Mutating a minibinder against a DUF2922 domain-containing protein

The target was a DUF2922 domain-containing protein from Bacillales.

Target sequence: MAKTLELIFTTTAGKDVTLSVDEPRADVTDAELIAGMQAIITHNVFEVEGSPLGTVKGARVVERNIVEYQV

Starting sequence of the 76-residue minibinder: STYTVDEVFDIAIEQAEDEEIIADLEEIRKSENIAYAYDEDGNLIMIAGQTSDGKAYIIFVSGDGEIQVDELKISN

The two are predicted to dock like this:
């Protein structure tokens, strides 16, 4: 099973940007994610297409399960 | 127990087995553009930064002091 943590921001230019972490720790808390995402914005550490990240839009874990069939 | 930012980088670099990750962490460490997050007790829990070629990294520090480095995928 492959899990991906998606951290979703909106840039100051109004574009949605997703930062993805593969195989996140199971014990990452909501409080840690909120603090981390806000610090990323406050310190202005990432630019995407020349625009810094401006707001937190959300966070989610996406899980993919693949069943292969012999054809 | 609380690690400083420099201590977290020291441990993260010592743990890394990939020369490219080591070089990227050293570049981020020297940059002035680093994000740090702390919990309510003042413990450092996260560091984030980006290399000049646009690779993004996040370093998590668990309550037990375990350090995990992940390269972030950026999509829009």
């Amino acid at each position: 099973m492959a899990k991906t943590l998606e951290l979703i921001f909106t840039t100051t230019a109004g574009k949605d940007v997703t930062l993805s972490v593969d195989e996140p720790r199971a014990d990452v808390t909501d409080a840690e994610l909120i603090a981390g995402m806000q610090a990323i914005i406050t310190h202005n550490v990432f630019e995407v297409e020349g625009s810094p990240l401006g707001t937190v839009k959300g966070a989610r874990v996406v899980e993919r399960n693949i069943v292969e069939y012999q054809v | 127990s609380t690690y400083t930012v420099d201590e977290v980088f020291d441990i993260a670099i010592e743990q890394a087995e990939d020369e490219e990750i080591i070089a990227d962490l050293e570049e981020i460490r020297k940059s002035e553009n680093i994000a740090y997050a702390y919990d309510e007790d003042g413990n450092l829990i996260m560091i984030a930064g980006q290399t000049s070629d646009g690779k993004a990294y996040i370093i998590f520090v668990s309550g037990d002091g375990e350090i995990q480095v992940d390269e972030l995928k950026i999509s829009n």

All structures and binding outcomes described here were predicted by computation, and none was measured.

Mutant 1. N33T changed a binder loop residue, Asn33, which hydrogen-bonded to the backbone of target Asn44 and Val45 and rested against Val45. The predicted outcome was a complex of about the same stability, so the starting design remained the parent sequence. Thr33 only grazed that stretch, and binder Gln50 lost its hydrogen bond to the backbone of target Glu47. These bonds apparently contributed little.

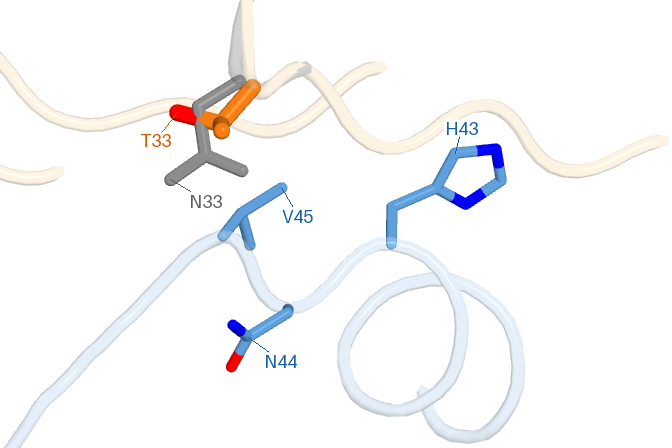
N33T beside target His43, Asn44 and Val45, with the old side chain in gray, the new one in orange and target residues in blue. Dashes in these pictures mark polar contacts in a single prediction; only those that persist from model to model count as bonds in the text.

Mutant 2. N76D altered the binder's last residue, which touched target Val17 and hydrogen-bonded to target Glu49. Following this mutation, the modelled complex was about equally stable, and the parent sequence was kept. Asp76 formed a salt bridge with target Lys15 but also sat near the negative charge of Glu49, so attraction and repulsion may have cancelled.

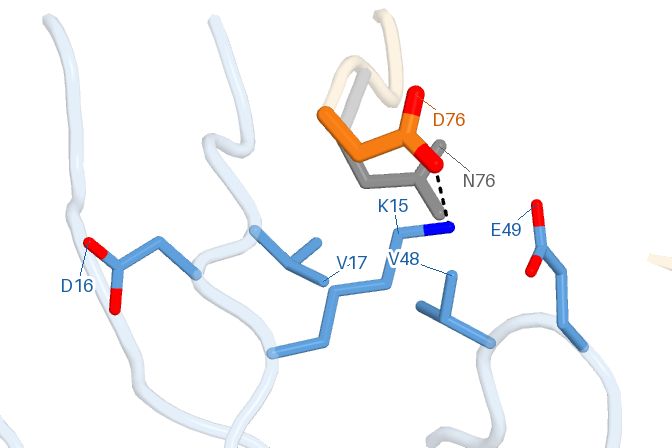
N76D with target Lys15, Val17 and Glu49.

Mutant 3. F60M replaced a phenylalanine in the binder's third strand that made only glancing contact with target Val21 and Arg25. The mutation was expected to improve binding, and it entered the parent sequence. Met60 merely brushed Arg25, so no new contact explained the gain. A flexible side chain may simply have fitted better than a rigid ring.

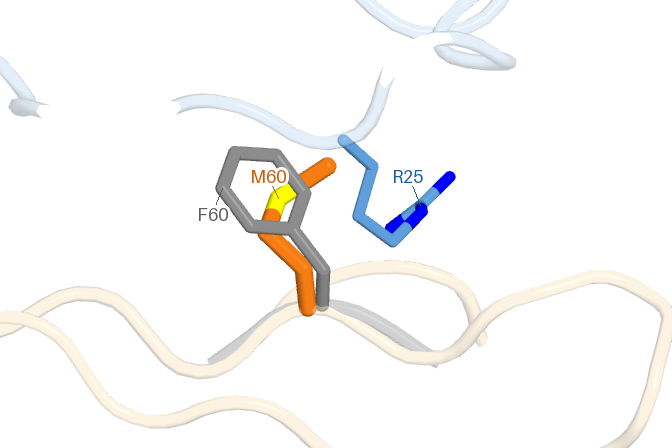
F60M near target Arg25.

Mutant 4. I34A and S75L came together. Binder Ile34, in a loop, lightly touched target His43 and Val45, while Ser75, in the fifth strand, shared a backbone hydrogen bond with target Thr18. What the pair did to predicted binding was essentially nothing, and neither was retained. Ala34 stayed peripheral, and Leu75 kept the backbone bond while adding side-chain contact with target Thr18 and Ser20. Packing lost at binder Asn33, Tyr36 and Asn76 may have offset that addition.

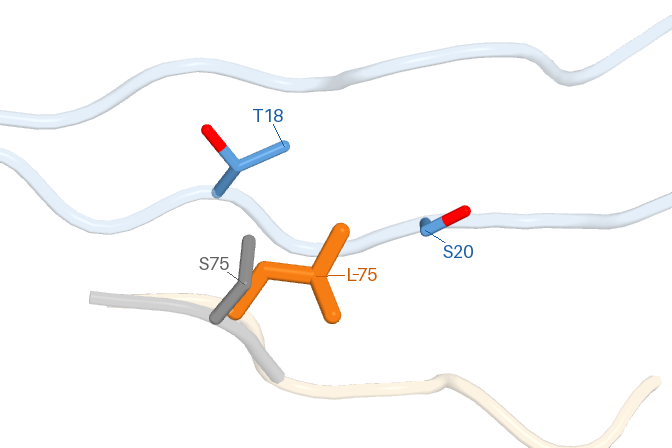
S75L alongside target Thr18 and Ser20.

Mutant 5. A35M was paired with K73E. Binder Ala35, in the first strand, nestled among target Ala39, Ile40, His43 and Val45. Binder Lys73, in the fifth, made a backbone hydrogen bond with target Ser20 and a salt bridge with Asp22. According to the prediction, the pair made the binder far worse at holding the target, and it was discarded. The mutant could not be placed reliably on the target. Methionine may have crowded the target helix, or glutamate may have repelled Asp22, but neither was tested alone.

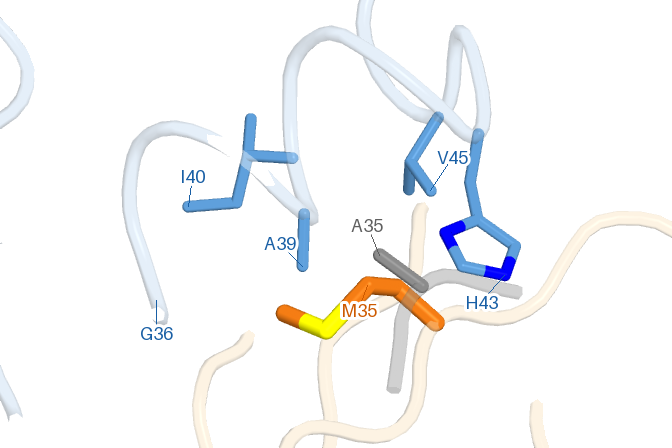
A35M among target Ala39, Ile40, His43 and Val45.

Mutant 6. D64K and L72I changed two binder loop residues. Asp64 had no consistent target contact, whereas Leu72 lay against target Leu19, Val21 and Phe46. This mutant was predicted to bind more strongly than the parent sequence, and both mutations were carried forward. Ile72 kept those partners and added target Ser20, while Lys64 found no lasting partner. Binder Gln68 gained a hydrogen bond to the backbone of target Glu23, binder Ile74 traded target Val48 for Phe46, and the Lys73 salt bridge disappeared. Isoleucine's branching may have suited this hydrophobic patch, although the charge reversal could also have helped.

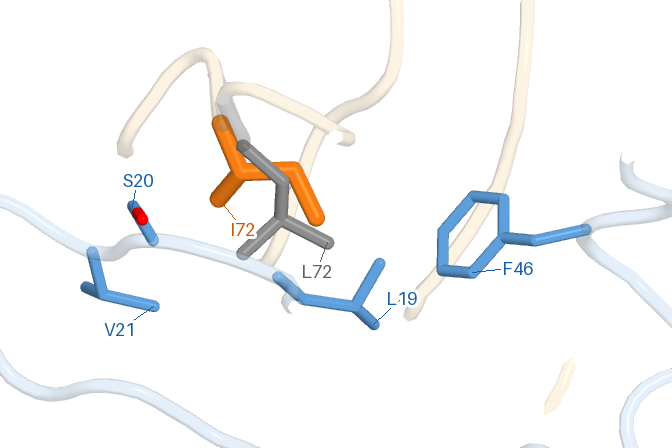
L72I with target Leu19, Ser20, Val21 and Phe46.

Mutant 7. I74A shortened a side chain in the binder's fifth strand that contacted target Leu19 and Phe46. The computed outcome was a greatly destabilized complex, so Ile74 stayed. No dependable bound arrangement emerged. Alanine was probably too small to cover these two hydrophobic residues, and burying such surfaces away from water is a major driving force of association.

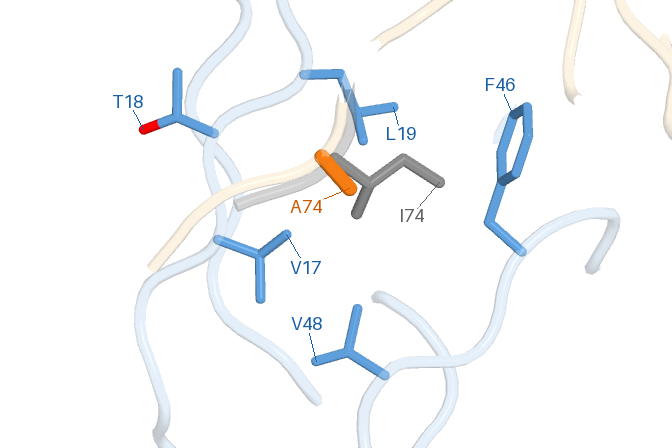
I74A with target Val17, Leu19, Phe46 and Val48.

Mutant 8. G49E gave a side chain to binder Gly49, a second-strand residue that scarcely reached target Phe46. Following the mutation, the predicted complex was far less stable, and glycine was retained. The new glutamate leaned on target Val45, while binder Asn33 lost that contact and shifted its hydrogen bond from the backbone of target Asn44 to that of His43. A charged group beside hydrophobic residues was probably costly, and there may have been little room for any side chain.

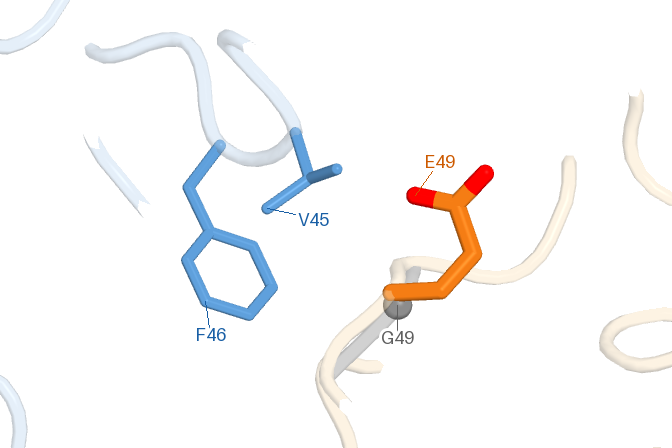
G49E beside target Val45 and Phe46.

Mutant 9. K73A was combined with N76P. Binder Lys73 paired through its backbone with target Ser20, and Asn76 touched target Lys15, Val17 and Val48 and hydrogen-bonded to Glu49. The combination was expected to weaken binding greatly and was dropped. Ala73 preserved the backbone bond, but Pro76 only skimmed the target. Proline's constrained backbone may have pulled the binder's end away, though losing the lysine could also have mattered.

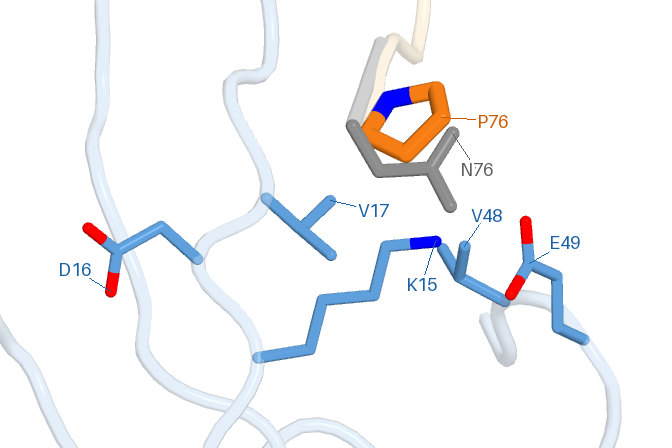
N76P near target Lys15, Val17, Val48 and Glu49.

Mutant 10. Q50Y replaced a glutamine in the binder's second strand that rested on target Phe46. Its effect on predicted binding, relative to the parent sequence, was to reduce it, and it was not adopted. Tyr50 still met Phe46, and binder Ile58 reached target Val21, but binder Asn33 lost its hold on target Asn44 and Val45, and binder Ile72 left target Ser20. The bulky ring may have changed how the binder sat, although the contacts alone gave no clear explanation.

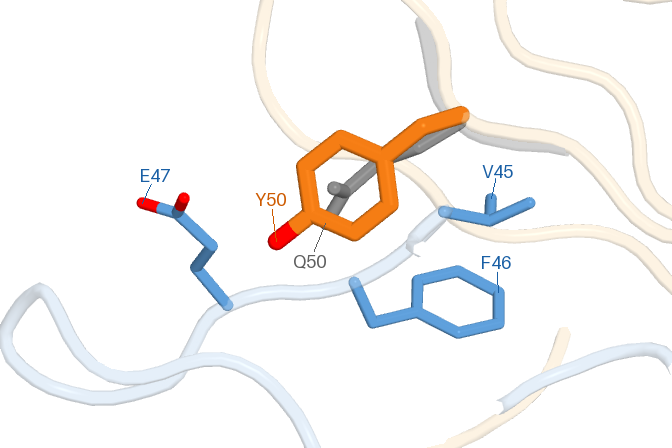
Q50Y with target Val45, Phe46 and Glu47.

Mutant 11. I67S changed a residue in the binder's fourth strand that had no persistent contact with the target. According to the prediction, it left the binder much worse at holding the target, and the parent sequence stood. Ser67 made no steady contact either, yet binder Ile72 lost target Ser20 and Val21, and binder Asn33 lost its hydrogen bond. The effect was probably indirect, since a hydrophobic side chain can support the fold that positions other residues.

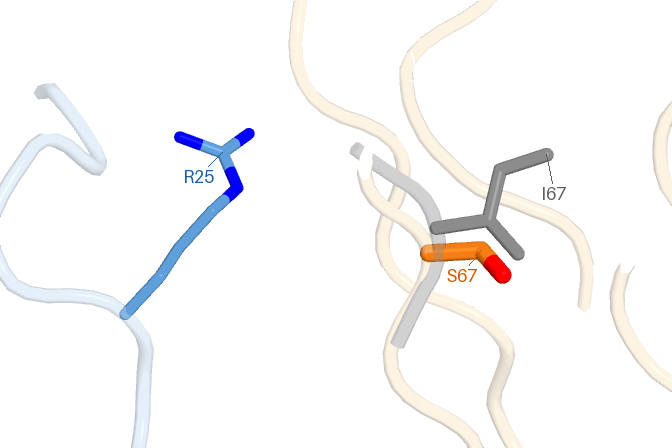
I67S shown with target Arg25.

Mutant 12. E66K reversed the charge of binder Glu66, another fourth-strand residue without a regular partner on the target. The mutant was predicted to bind more weakly than the parent sequence and was set aside. Lys66 gained no partner, so contacts did not explain the result. Longer-range repulsion from target Arg25 was one possibility.

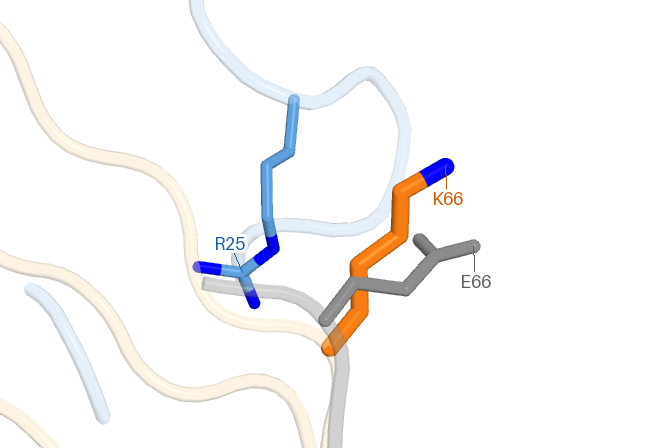
E66K shown with target Arg25.

Mutant 13. N33K and Q50K introduced two lysines into the binder. Asn33 had hydrogen-bonded to the backbone of target Asn44 and touched Val45, and Gln50 had lain on target Phe46. The predicted outcome was a more stable complex, and both mutations joined the parent sequence. Lys33 only grazed the target, while Lys50 stayed on Phe46. Binder Ile58 gained contact with target Val21, and binder Ala35, Ala48 and Ile72 gave up some packing. Lysine's flexible hydrocarbon stem may have suited Phe46 better than tyrosine's ring had, or the added positive charge may have complemented the acidic target. Neither mutation could be credited separately.

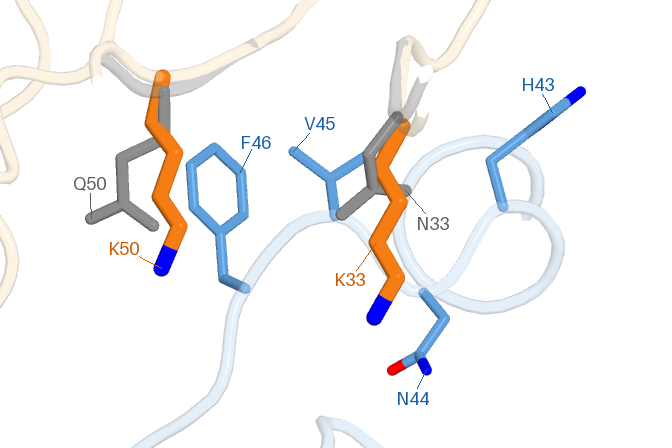
N33K and Q50K with target His43, Asn44, Val45 and Phe46.

Mutant 14. I58M changed a residue in the binder's third strand that now touched target Val21. Following the mutation, the modelled complex was more stable, and Met58 was carried forward. It kept the contact with Val21, and binder Ile72 also settled against that residue. The longer, unbranched side chain may have allowed a closer fit around this hydrophobic spot.

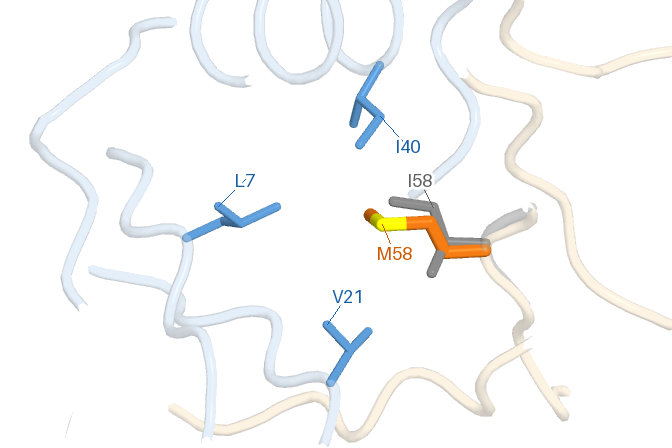
I58M among target Leu7, Val21 and Ile40.

Mutant 15. Y36H came with E71G. Binder Tyr36, in the first strand, brushed target Ala39 and His43, and Glu71, in the fourth, brushed target Ser20 and Val21. The pair was expected to leave binding about as it was, and neither was kept. His36 lay against target His43, which also gained a hydrogen bond from the backbone of binder Ile34. Gly71 remained marginal, and binder Ile72 lost target Val21 and Phe46, so gains and losses may have balanced.

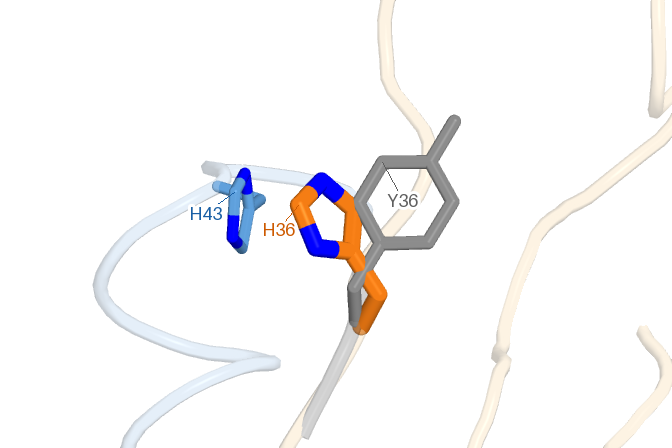
Y36H beside target His43.

Mutant 16. N76Y put an aromatic ring at the binder's end, where Asn76 touched target Val17 and Val48. What it did to computed binding was essentially nothing, and the parent sequence was unchanged. Tyr76 kept both partners and added target Lys15 and Glu49, while binder Ile72 lost target Phe46. Extra contacts may have been worth little here because chain ends tend to be mobile.

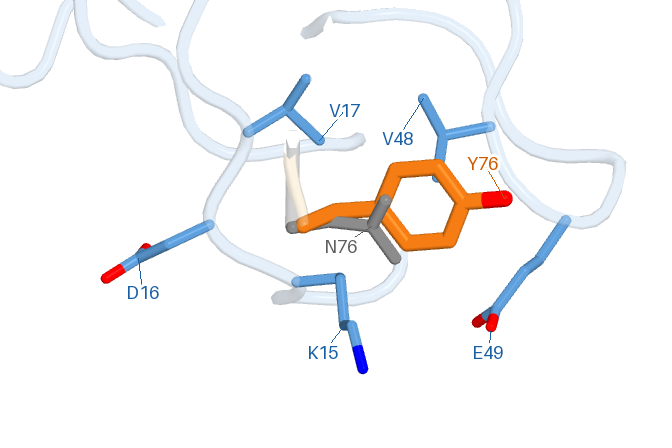
N76Y with target Lys15, Val17, Val48 and Glu49.

The best design overall was mutant 14, which carried N33K, Q50K, I58M, F60M, D64K and L72I. It was predicted to bind far better than the starting design, and its interface was modelled with confidence.

Final sequence: STYTVDEVFDIAIEQAEDEEIIADLEEIRKSEKIAYAYDEDGNLIMIAGKTSDGKAYMIMVSGKGEIQVDEIKISN

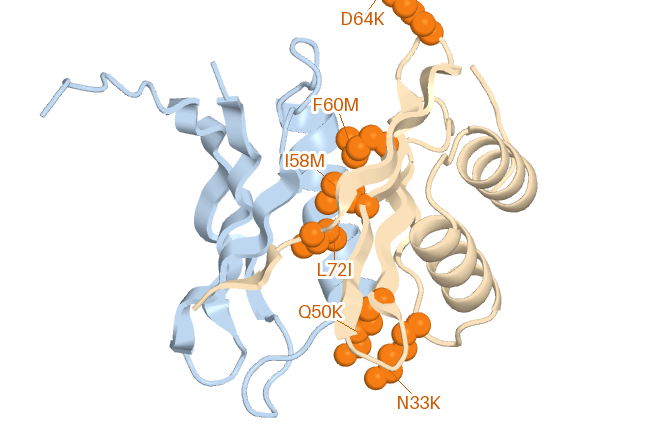
The whole final complex, with the target in pale blue, the binder in pale orange and side chains that differ from the start as orange spheres.

The predictions favored a binder that covered the target's hydrophobic Leu19, Val21 and Phe46 with medium-sized aliphatic side chains. Binder Ile74 and Met58 had the clearest support, while Ile72 arrived as half of a favorable pair. At the edge of this patch, methionine was preferred to phenylalanine at binder position 60. Alongside it, the backbone of binder residues 73 and 75 paired with target Ser20 and Thr18, extending the target's sheet. Binder Ala35, Ala37, Ile45, Met46 and Ala48 presented a nonpolar face to the target helix. Lysines at binder positions 33 and 50 were favored together, with Lys50 resting on target Phe46.

The predictions argued against trimming binder Ile74 to alanine, or placing glutamate at 49 or tyrosine at 50. They also favored keeping binder Glu66 and Ile67, although neither steadily touched the target. Methionine at 35, proline at 76 and replacements of Lys73 appeared only in strongly unfavorable pairs, so each remained suspect. Additional contacts at binder positions 36, 75 and 76 brought no net predicted gain in the mutants tried, which suggested that a close hydrophobic fit at the centre of the interface mattered more than extra contact at its rim.